# Fitting a minibinder to the face of RsfS

The surface that this binder covers on the ribosomal silencing factor RsfS is made of several strands, a neighbouring helical stretch and the loops around them. The binder has 94 residues and faces it mainly with helices 1, 3 and 5.

Target sequence: MTATNHALQLAKAAADAAEEKIAERVTAIDVSDQMPLTDVFVIASAPSERQIGAIVDEVEDRLRELGSKPIRREGERDGRWVLIDFGDIIVHIQHEDEREYYALERLWKDCPEIDLTAIESPARPGASSSPDGSDGSDGSDGSGATP

Starting binder: GNKKILKIFYAGAKEGDENPELFEKAMEILKKIIGKADDENLMKIIHLLYIAGFSVSFLEEAIEYLEKVVEKAKNPEEVKKYLDLLKKLVEERQ

This is the structural model for those sequences.
């Protein structure tokens, strides 16, 4: 089994959100062979509880734009880790110290790591489709092609 | 084959509170998988229990069983840290 395209799009959006909030070592793992309902496990870390909260908020906002809502949240009351289950993907944001302590990637080494650089970022509603400023400057295509 | 067993396990582990037979089947499957596991696979099983969203009742019984198994692991301290993480998850739900 491999992760669906939809799950990959959600994982890329989550990773983009985490990177925008300066998350550390954003890693995505294809767990579809081992979990029946979830395709991708996304792991990221940050140095503070405030930054973890900012990452979580941004991840939820980005995935809501794609029609995906959390079905479950888990976390410590002091904010040192948060797990968000979106169904097709699970996102786990940890304090950097706990990430080093638990080394969760090691436990999933038999699962393929997803190359997030190979996945195109989903379009965002706020990213207007204005053309690049120079693109439409030569308007008359038909006349330019023939003398 | 394995997909059918996985579906039975997942159903019993998530919704077994209302179906005691399914709960028992899921726990039996879990104990069989644990019985074959080396330390590394045991830690992975514990982490799967952590992320999969199983019921509190199932996780509490799994933790009780795992406490006995972890004491017999080759490296109990290493495995126990993942069991403690799972315990924290259950505590935070309550």
């Amino acid at each position: 089994m491999t992760a669906t395209n939809h799950a990959l799009q959600l994982a890329k959006a989550a990773a983009d959100a985490a990177e925008e909030k300066i998350a550390e070592r954003v890693t995505a793992i294809d767990v579809s062979d081992q979990m029946p309902l979830t395709d991708v496990f996304v792991i990221a870390s940050a140095p503070s509880e405030r930054q973890i909260g900012a990452i979580v908020d941004e991840v939820e906002d980005r995935l809501r734009e794609l029609g995906s809502k959390p079905i479950r949240r888990e976390g410590e009351r002091d904010g040192r880790w948060v797990l968000i289950d979106f169904g097709d993907i699970i996102v786990h944001i940890q304090h950097e110290d706990e990430r080093e302590y638990y080394a969760l990637e090691r436990l999933w080494k038999d699962c393929p790591e997803i190359d997030l650089t190979a996945i195109e970022s989903p379009a965002r509603p706020g990213a207007s489709s204005s053309p690049d400023g120079s693109d439409g400057s030569d308007g008359s295509d038909g006349s330019g092609a023939t003398p | 084959g394995n997909k059918k067993i996985l579906k039975i396990f997942y159903a019993g582990a998530k919704e077994g509170d209302e179906n005691p037979e399914l709960f028992e089947k899921a726990m039996e499957i879990l104990k069989k998988i644990i019985g074959k596991a080396d330390d590394e696979n045991l830690m992975k099983i514990i982490h799967l229990l952590y992320i999969a969203g199983f019921s509190v009742s199932f996780l509490e019984e799994a933790i009780e069983y795992l406490e006995k198994v972890v004491e017999k692991a080759k490296n109990p301290e290493e495995v126990k840290k993942y069991l403690d993480l799972l315990k924290k998850l259950v505590e935070e739900r309550q």

All structures here, and all verdicts on whether binding rises, falls or holds, are computed rather than measured. Each step edits the parent sequence, meaning the best design so far, and is compared with it.

## The central histidine and helix 5

What happens with Y10W/H47D/K81W? Binding is predicted to weaken sharply. In the parent sequence, Tyr10 rests on the target's Pro36, and Lys81 hydrogen-bonds to the backbone of its Tyr101. His47 sits among the target's Phe41, Leu104, Leu107 and Trp108, hydrogen-bonding to the last. The variant cannot be placed reliably. Burying a charged aspartate in that oily hollow could be costly, but any of the edits may contribute.

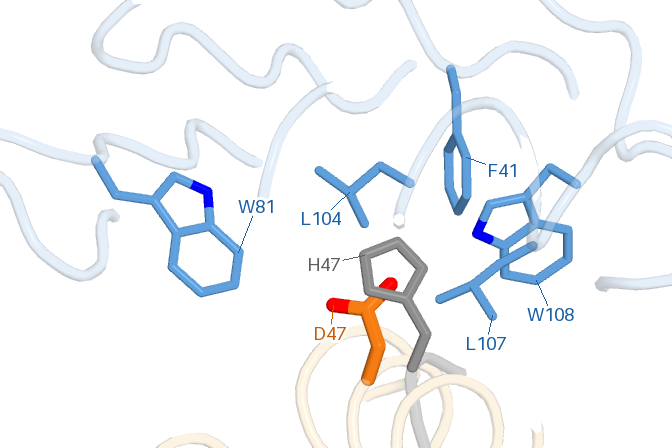
H47D beside the target's Phe41, Trp81, Leu104, Leu107 and Trp108, with the old side chain gray, the new one orange and target residues blue. Dashes in these pictures mark polar contacts in a single prediction; the text follows the consensus of the predictions, so the two can differ.

Does L85M, in helix 5, make a difference? Predicted binding holds steady. Methionine lies against the target's Tyr102 as leucine does, so either nonpolar chain seems adequate. The parent sequence stays.

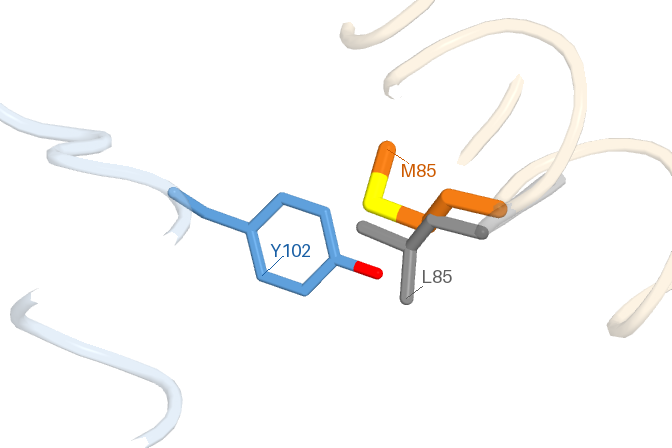
L85M next to the target's Tyr102.

And Y82Q, one turn away? This edit is predicted to weaken binding. The binder's Tyr82 presses on the target's Tyr102 and Leu107 and hydrogen-bonds to the Tyr102 backbone. With glutamine, no dependable binding position emerges, perhaps because it lacks the ring's broad nonpolar face.

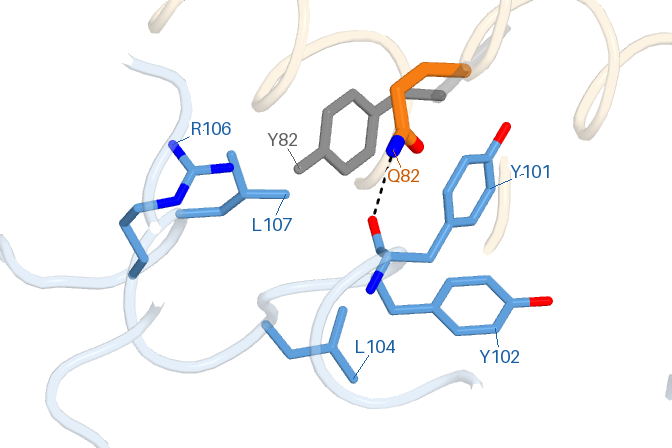
Y82Q with the target's Tyr101, Tyr102, Leu104 and Leu107.

## Helix 3 and its neighbour in helix 1

What does E40L do at the start of helix 3? It is predicted to strengthen binding, and it enters the parent sequence. Glu40's salt bridge to the target's Lys109 gives way to leucine packing against Leu107. Elsewhere, the binder's Leu48 and Leu85 reach the target's Met35 and Trp81, respectively, while Ile51 leaves Trp108. Covering nonpolar surface here may be worth more than a charge pair that competes with water.

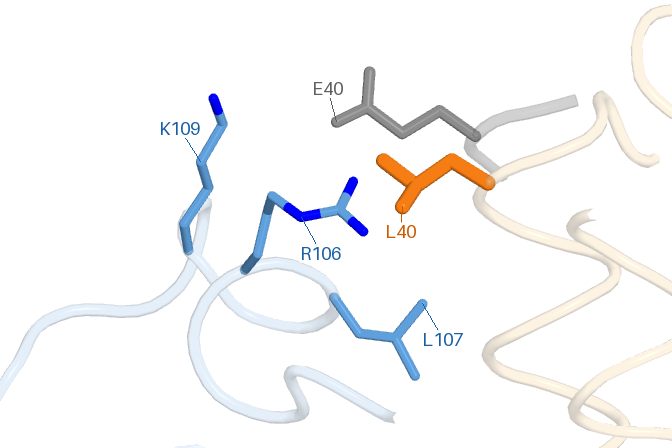
E40L near the target's Arg106, Leu107 and Lys109.

How does Y10A/H47N/L48Q fare? The predicted binding is essentially unchanged, and the edits are set aside. Ala10 keeps the target's Pro36 but loses Leu37. Asn47 retains Leu107 and the hydrogen bond to Trp108, giving up histidine's other contacts, while Gln48 keeps Met35 and adds Trp108. Gains may offset losses, but histidine is evidently replaceable in this combination.

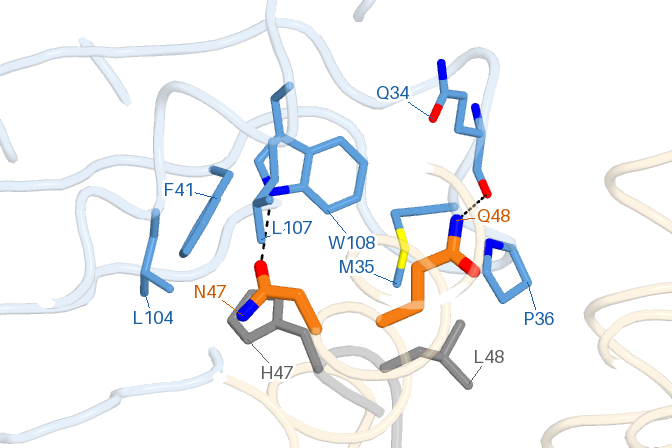
H47N/L48Q with the target's Met35, Phe41, Leu104, Leu107 and Trp108.

## Positions 81 and 82, and the loop after helix 3

What follows from K81Y? Weaker binding is predicted. The binder's Lys81 lies along the target's Tyr101 and bonds to its backbone, whereas tyrosine finds no stable partner. The neighbouring Tyr82 also loses its hydrogen bond to the target's Tyr102. A flexible chain may settle here more easily than a rigid ring.

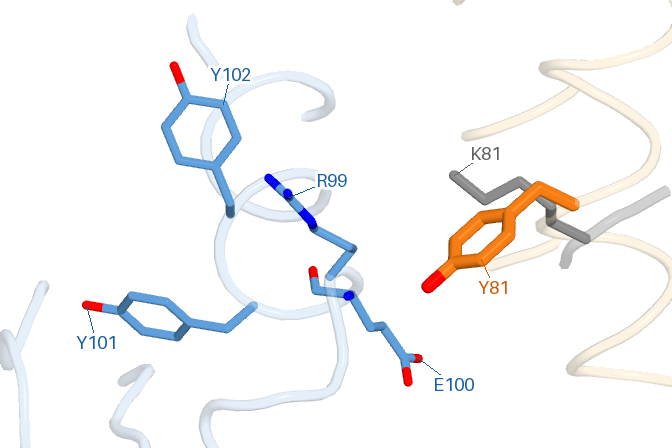
K81Y alongside the target's Glu100, Tyr101 and Tyr102.

What about Y82V? This too is predicted to weaken binding. Valine makes no lasting contact where tyrosine reaches the target's Tyr102 and Leu107, and the binder's Lys81 loses its backbone bond to Tyr101. Being nonpolar is apparently insufficient without reach.

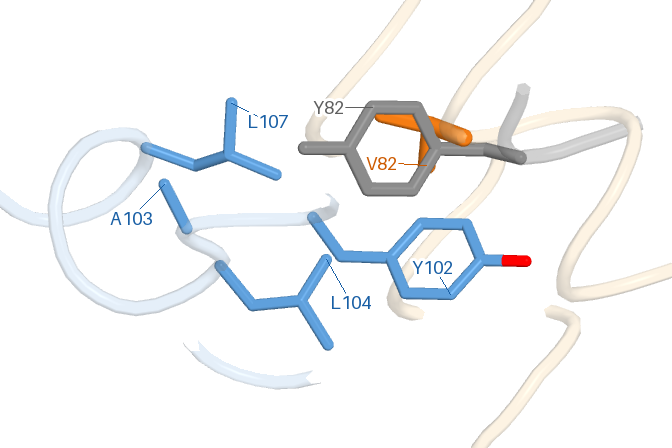
Y82V facing the target's Tyr102, Leu104 and Leu107.

Where does A52K/K81M/Y82W lead? The step is predicted to strengthen binding greatly, and all three edits join the parent sequence. In the loop after helix 3, Ala52 only grazes the target's Arg72, whereas Lys52 hydrogen-bonds to Thr38 and forms a salt bridge with Asp85. The binder's Met81 trades lysine's hydrogen bond for packing on both Tyr101 and Tyr102. Trp82 also gives up a backbone bond, but spreads across the target's Trp81, Tyr102, Leu104 and Leu107. Wider nonpolar coverage and the new charge pair are both plausible causes, and this step cannot separate them.

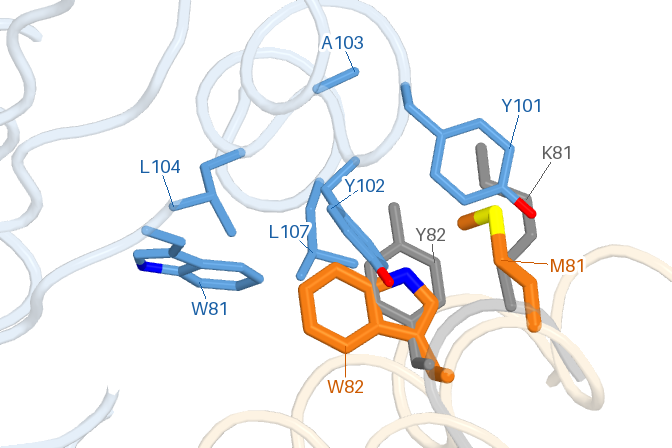
K81M/Y82W with the target's Trp81, Tyr101, Tyr102, Leu104 and Leu107.

## The target's loops and strands

What is the effect of K44I/L48W/G53E? Predicted binding falls steeply, and the variant has no trustworthy placement. The binder's Lys44 normally hydrogen-bonds to the target's Gln34, pairs with Asp110 and lies against Leu107 and Trp108. Isoleucine can supply neither polar link. Tryptophan may crowd Met35 and Pro36, where Leu48 fits, and replacing Gly53, which just brushes Arg72, may strain the binder's loop. The individual effects remain unknown.

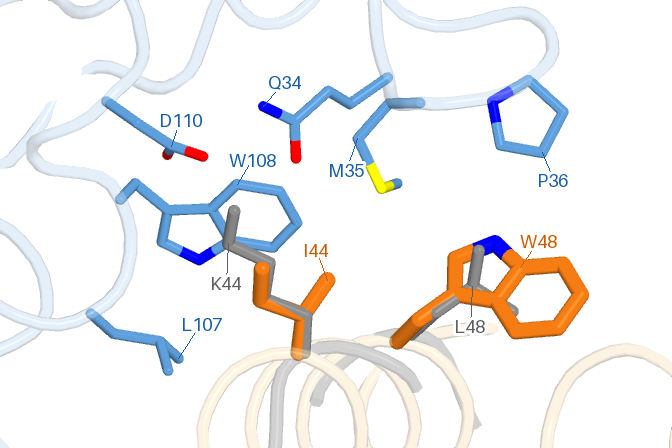
K44I/L48W, laid onto the earlier design's pose, near the target's Gln34, Met35, Pro36, Trp108 and Asp110.

How about I51T, at the end of helix 3? The prediction is for weaker binding. Threonine preserves the backbone hydrogen bond to the target's Arg72, but touches Leu83 in place of isoleucine's Phe41, Ile90 and His92. A smaller, more polar side chain probably covers this largely nonpolar patch less well.

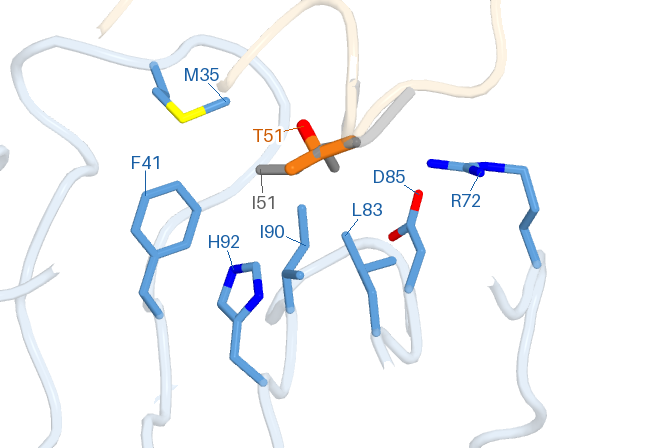
I51T over the target's Phe41, Arg72, Leu83, Ile90 and His92.

Does L89A, further along helix 5, matter? It is predicted to weaken binding. Leucine rests against the target's Glu74, which alanine scarcely reaches, and the binder's His47 loses touch with the target's Trp81. Even a glutamate offers carbon atoms to pack against, which may explain leucine's value.

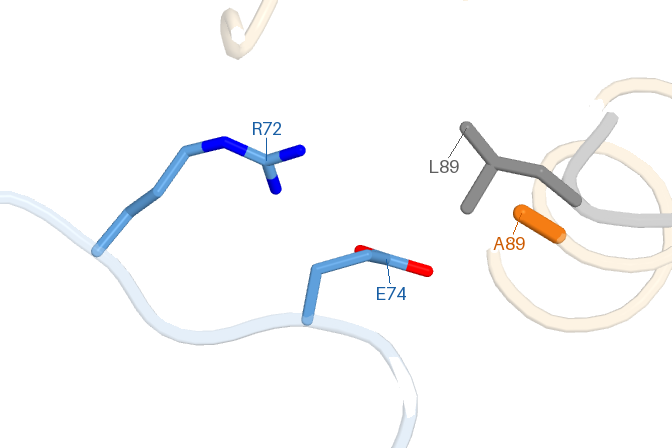
L89A near the target's Arg72 and Glu74.

What comes of I51Y/K52F/L89D? A large loss of binding is predicted, and the binder shifts on the target. Tyr51 lands on the target's Trp81, Leu83 and His92. Phe52 abandons lysine's links to Thr38 and Asp85 and takes over Phe41, Ile90 and the Arg72 backbone bond from position 51. Asp89 makes no steady contact and may be repelled by Glu74. The new rings find partners, but possibly at the expense of the overall fit.

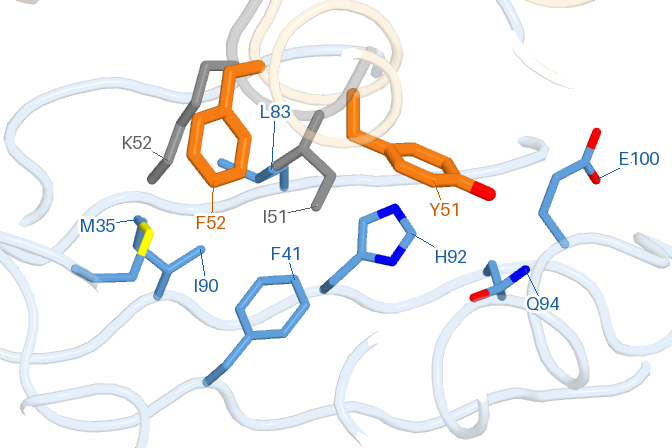
I51Y/K52F, with the old binder laid onto the new pose, beside the target's Met35, Phe41, Leu83, Ile90 and His92.

And Y50H, in helix 3? Binding is expected to weaken. Histidine keeps the backbone bond to the target's Arg72 and the packing on Trp81, but loses Leu83. Tyrosine's larger ring probably covers the strands more fully.

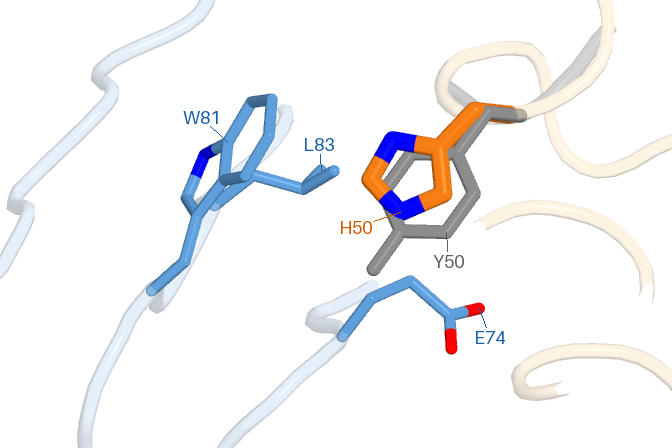
Y50H with the target's Glu74, Trp81 and Leu83.

## Around the target's Leu107

What does L40M change? Predicted binding stays level, so leucine remains. Methionine also packs on the target's Leu107, which gains contact with the binder's Met43 and loses His47. Either nonpolar residue appears to serve.

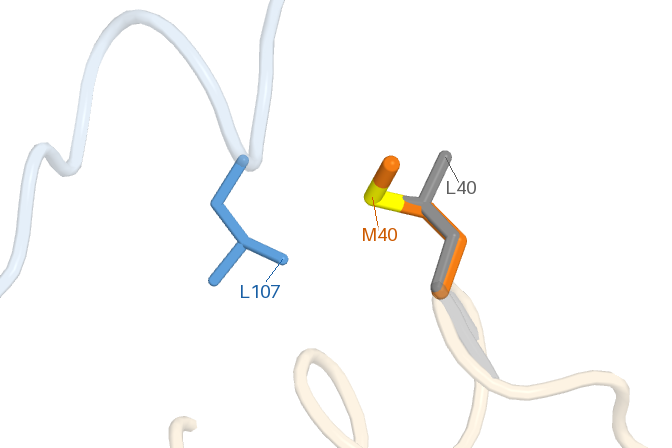
L40M next to the target's Leu107.

How does the design respond to W82K? This single edit is predicted to weaken binding severely. Lysine still touches the target's Leu104 and Leu107 and bonds to the Tyr102 backbone, but tryptophan's packing on Trp81 and Tyr102 is gone. The binder's Tyr50 and Ile51 also lose their respective holds on Arg72 and Phe41. Together with the glutamine and valine results, this suggests that the site needs a broad aromatic surface.

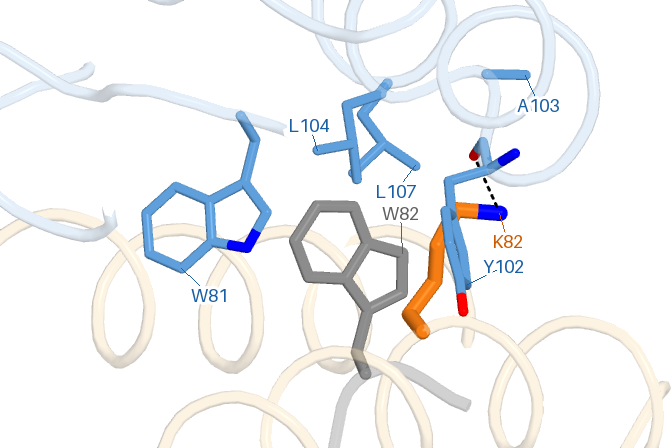
W82K among the target's Trp81, Tyr102, Leu104 and Leu107.

## Position 52 and helix 1

What happens with K52Y? There is no clear change in predicted binding, and lysine stays. Tyrosine forfeits the salt bridge to the target's Asp85, but keeps a hydrogen bond to Thr38 and packs against Met35, Leu37 and Ile90. The added packing may compensate for the lost charge pair.

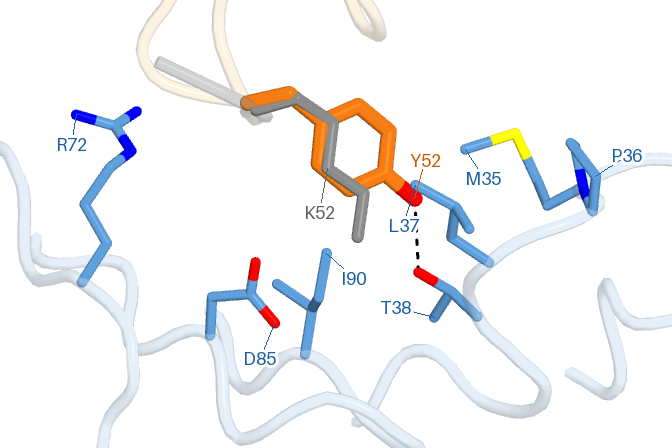
K52Y with the target's Met35, Leu37, Thr38, Asp85 and Ile90.

What does G12I do in helix 1? It is predicted to strengthen binding and is carried forward. Neither residue touches the target steadily, so direct contacts do not explain the gain. Nearby, the binder's Lys3 forms a salt bridge with the target's Asp33, and Leu6 moves from Pro36 to Gln34 and Trp108. Farther off, Ile51 loses the target's His92 and Met81 loses Tyr102. Replacing a flexible glycine may steady the helix or adjust its packing within the binder.

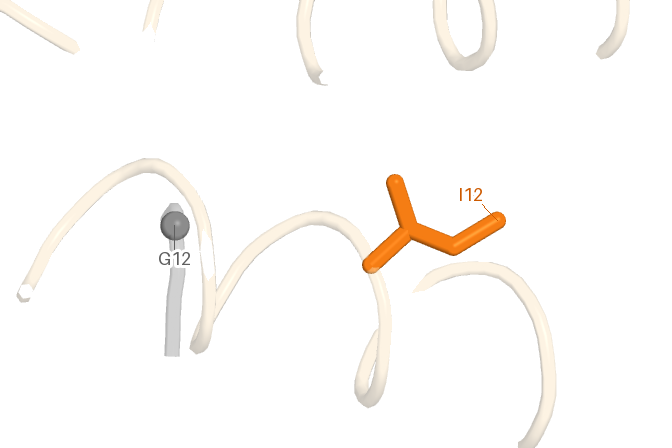
G12I, with the old binder laid onto the new pose and no target residue close enough to be drawn.

## What RsfS asks of a binder

The best design carries G12I/E40L/A52K/K81M/Y82W. It is predicted to bind far more strongly than the starting binder, with a confidently modelled interface.

Final binder: GNKKILKIFYAIAKEGDENPELFEKAMEILKKIIGKADDLNLMKIIHLLYIKGFSVSFLEEAIEYLEKVVEKAKNPEEVKMWLDLLKKLVEERQ

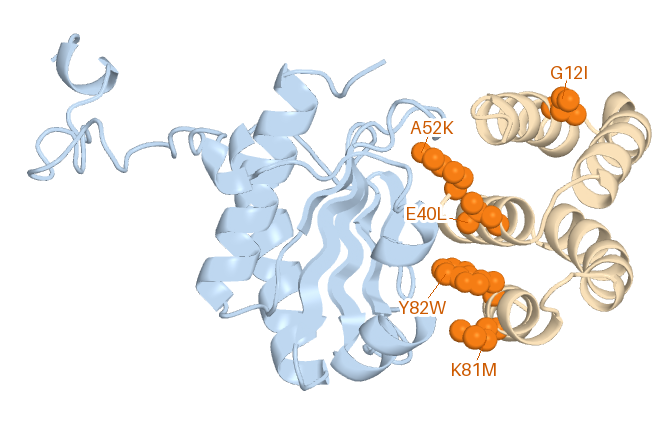
The whole final complex, with the target pale blue, the binder pale orange and side chains that differ from the start as orange spheres.

The predictions favor a large aromatic at binder position 82, with tryptophan spanning the target's Trp81, Tyr102, Leu104 and Leu107. Over the strands, they favor Tyr50, Ile51 and Leu89, each of which does better than the smaller replacement tried alone. Leucine or methionine suits positions 40 and 85, and position 81 seems to prefer a flexible chain. At 52, lysine and tyrosine both serve, and both hydrogen-bond to the target's Thr38. Away from the contact surface, isoleucine is preferred to glycine at 12.

The binder's Lys44 and His47 make many contacts, though neither is tested alone, and asparagine is tolerated at 47 alongside other edits. The predictions argue against glutamine, valine or lysine at 82, tyrosine at 81, and trimming the side chains that cover the strands. Combinations that add both bulky rings and acidic residues along this interface also fare poorly, although no single edit in them can be blamed.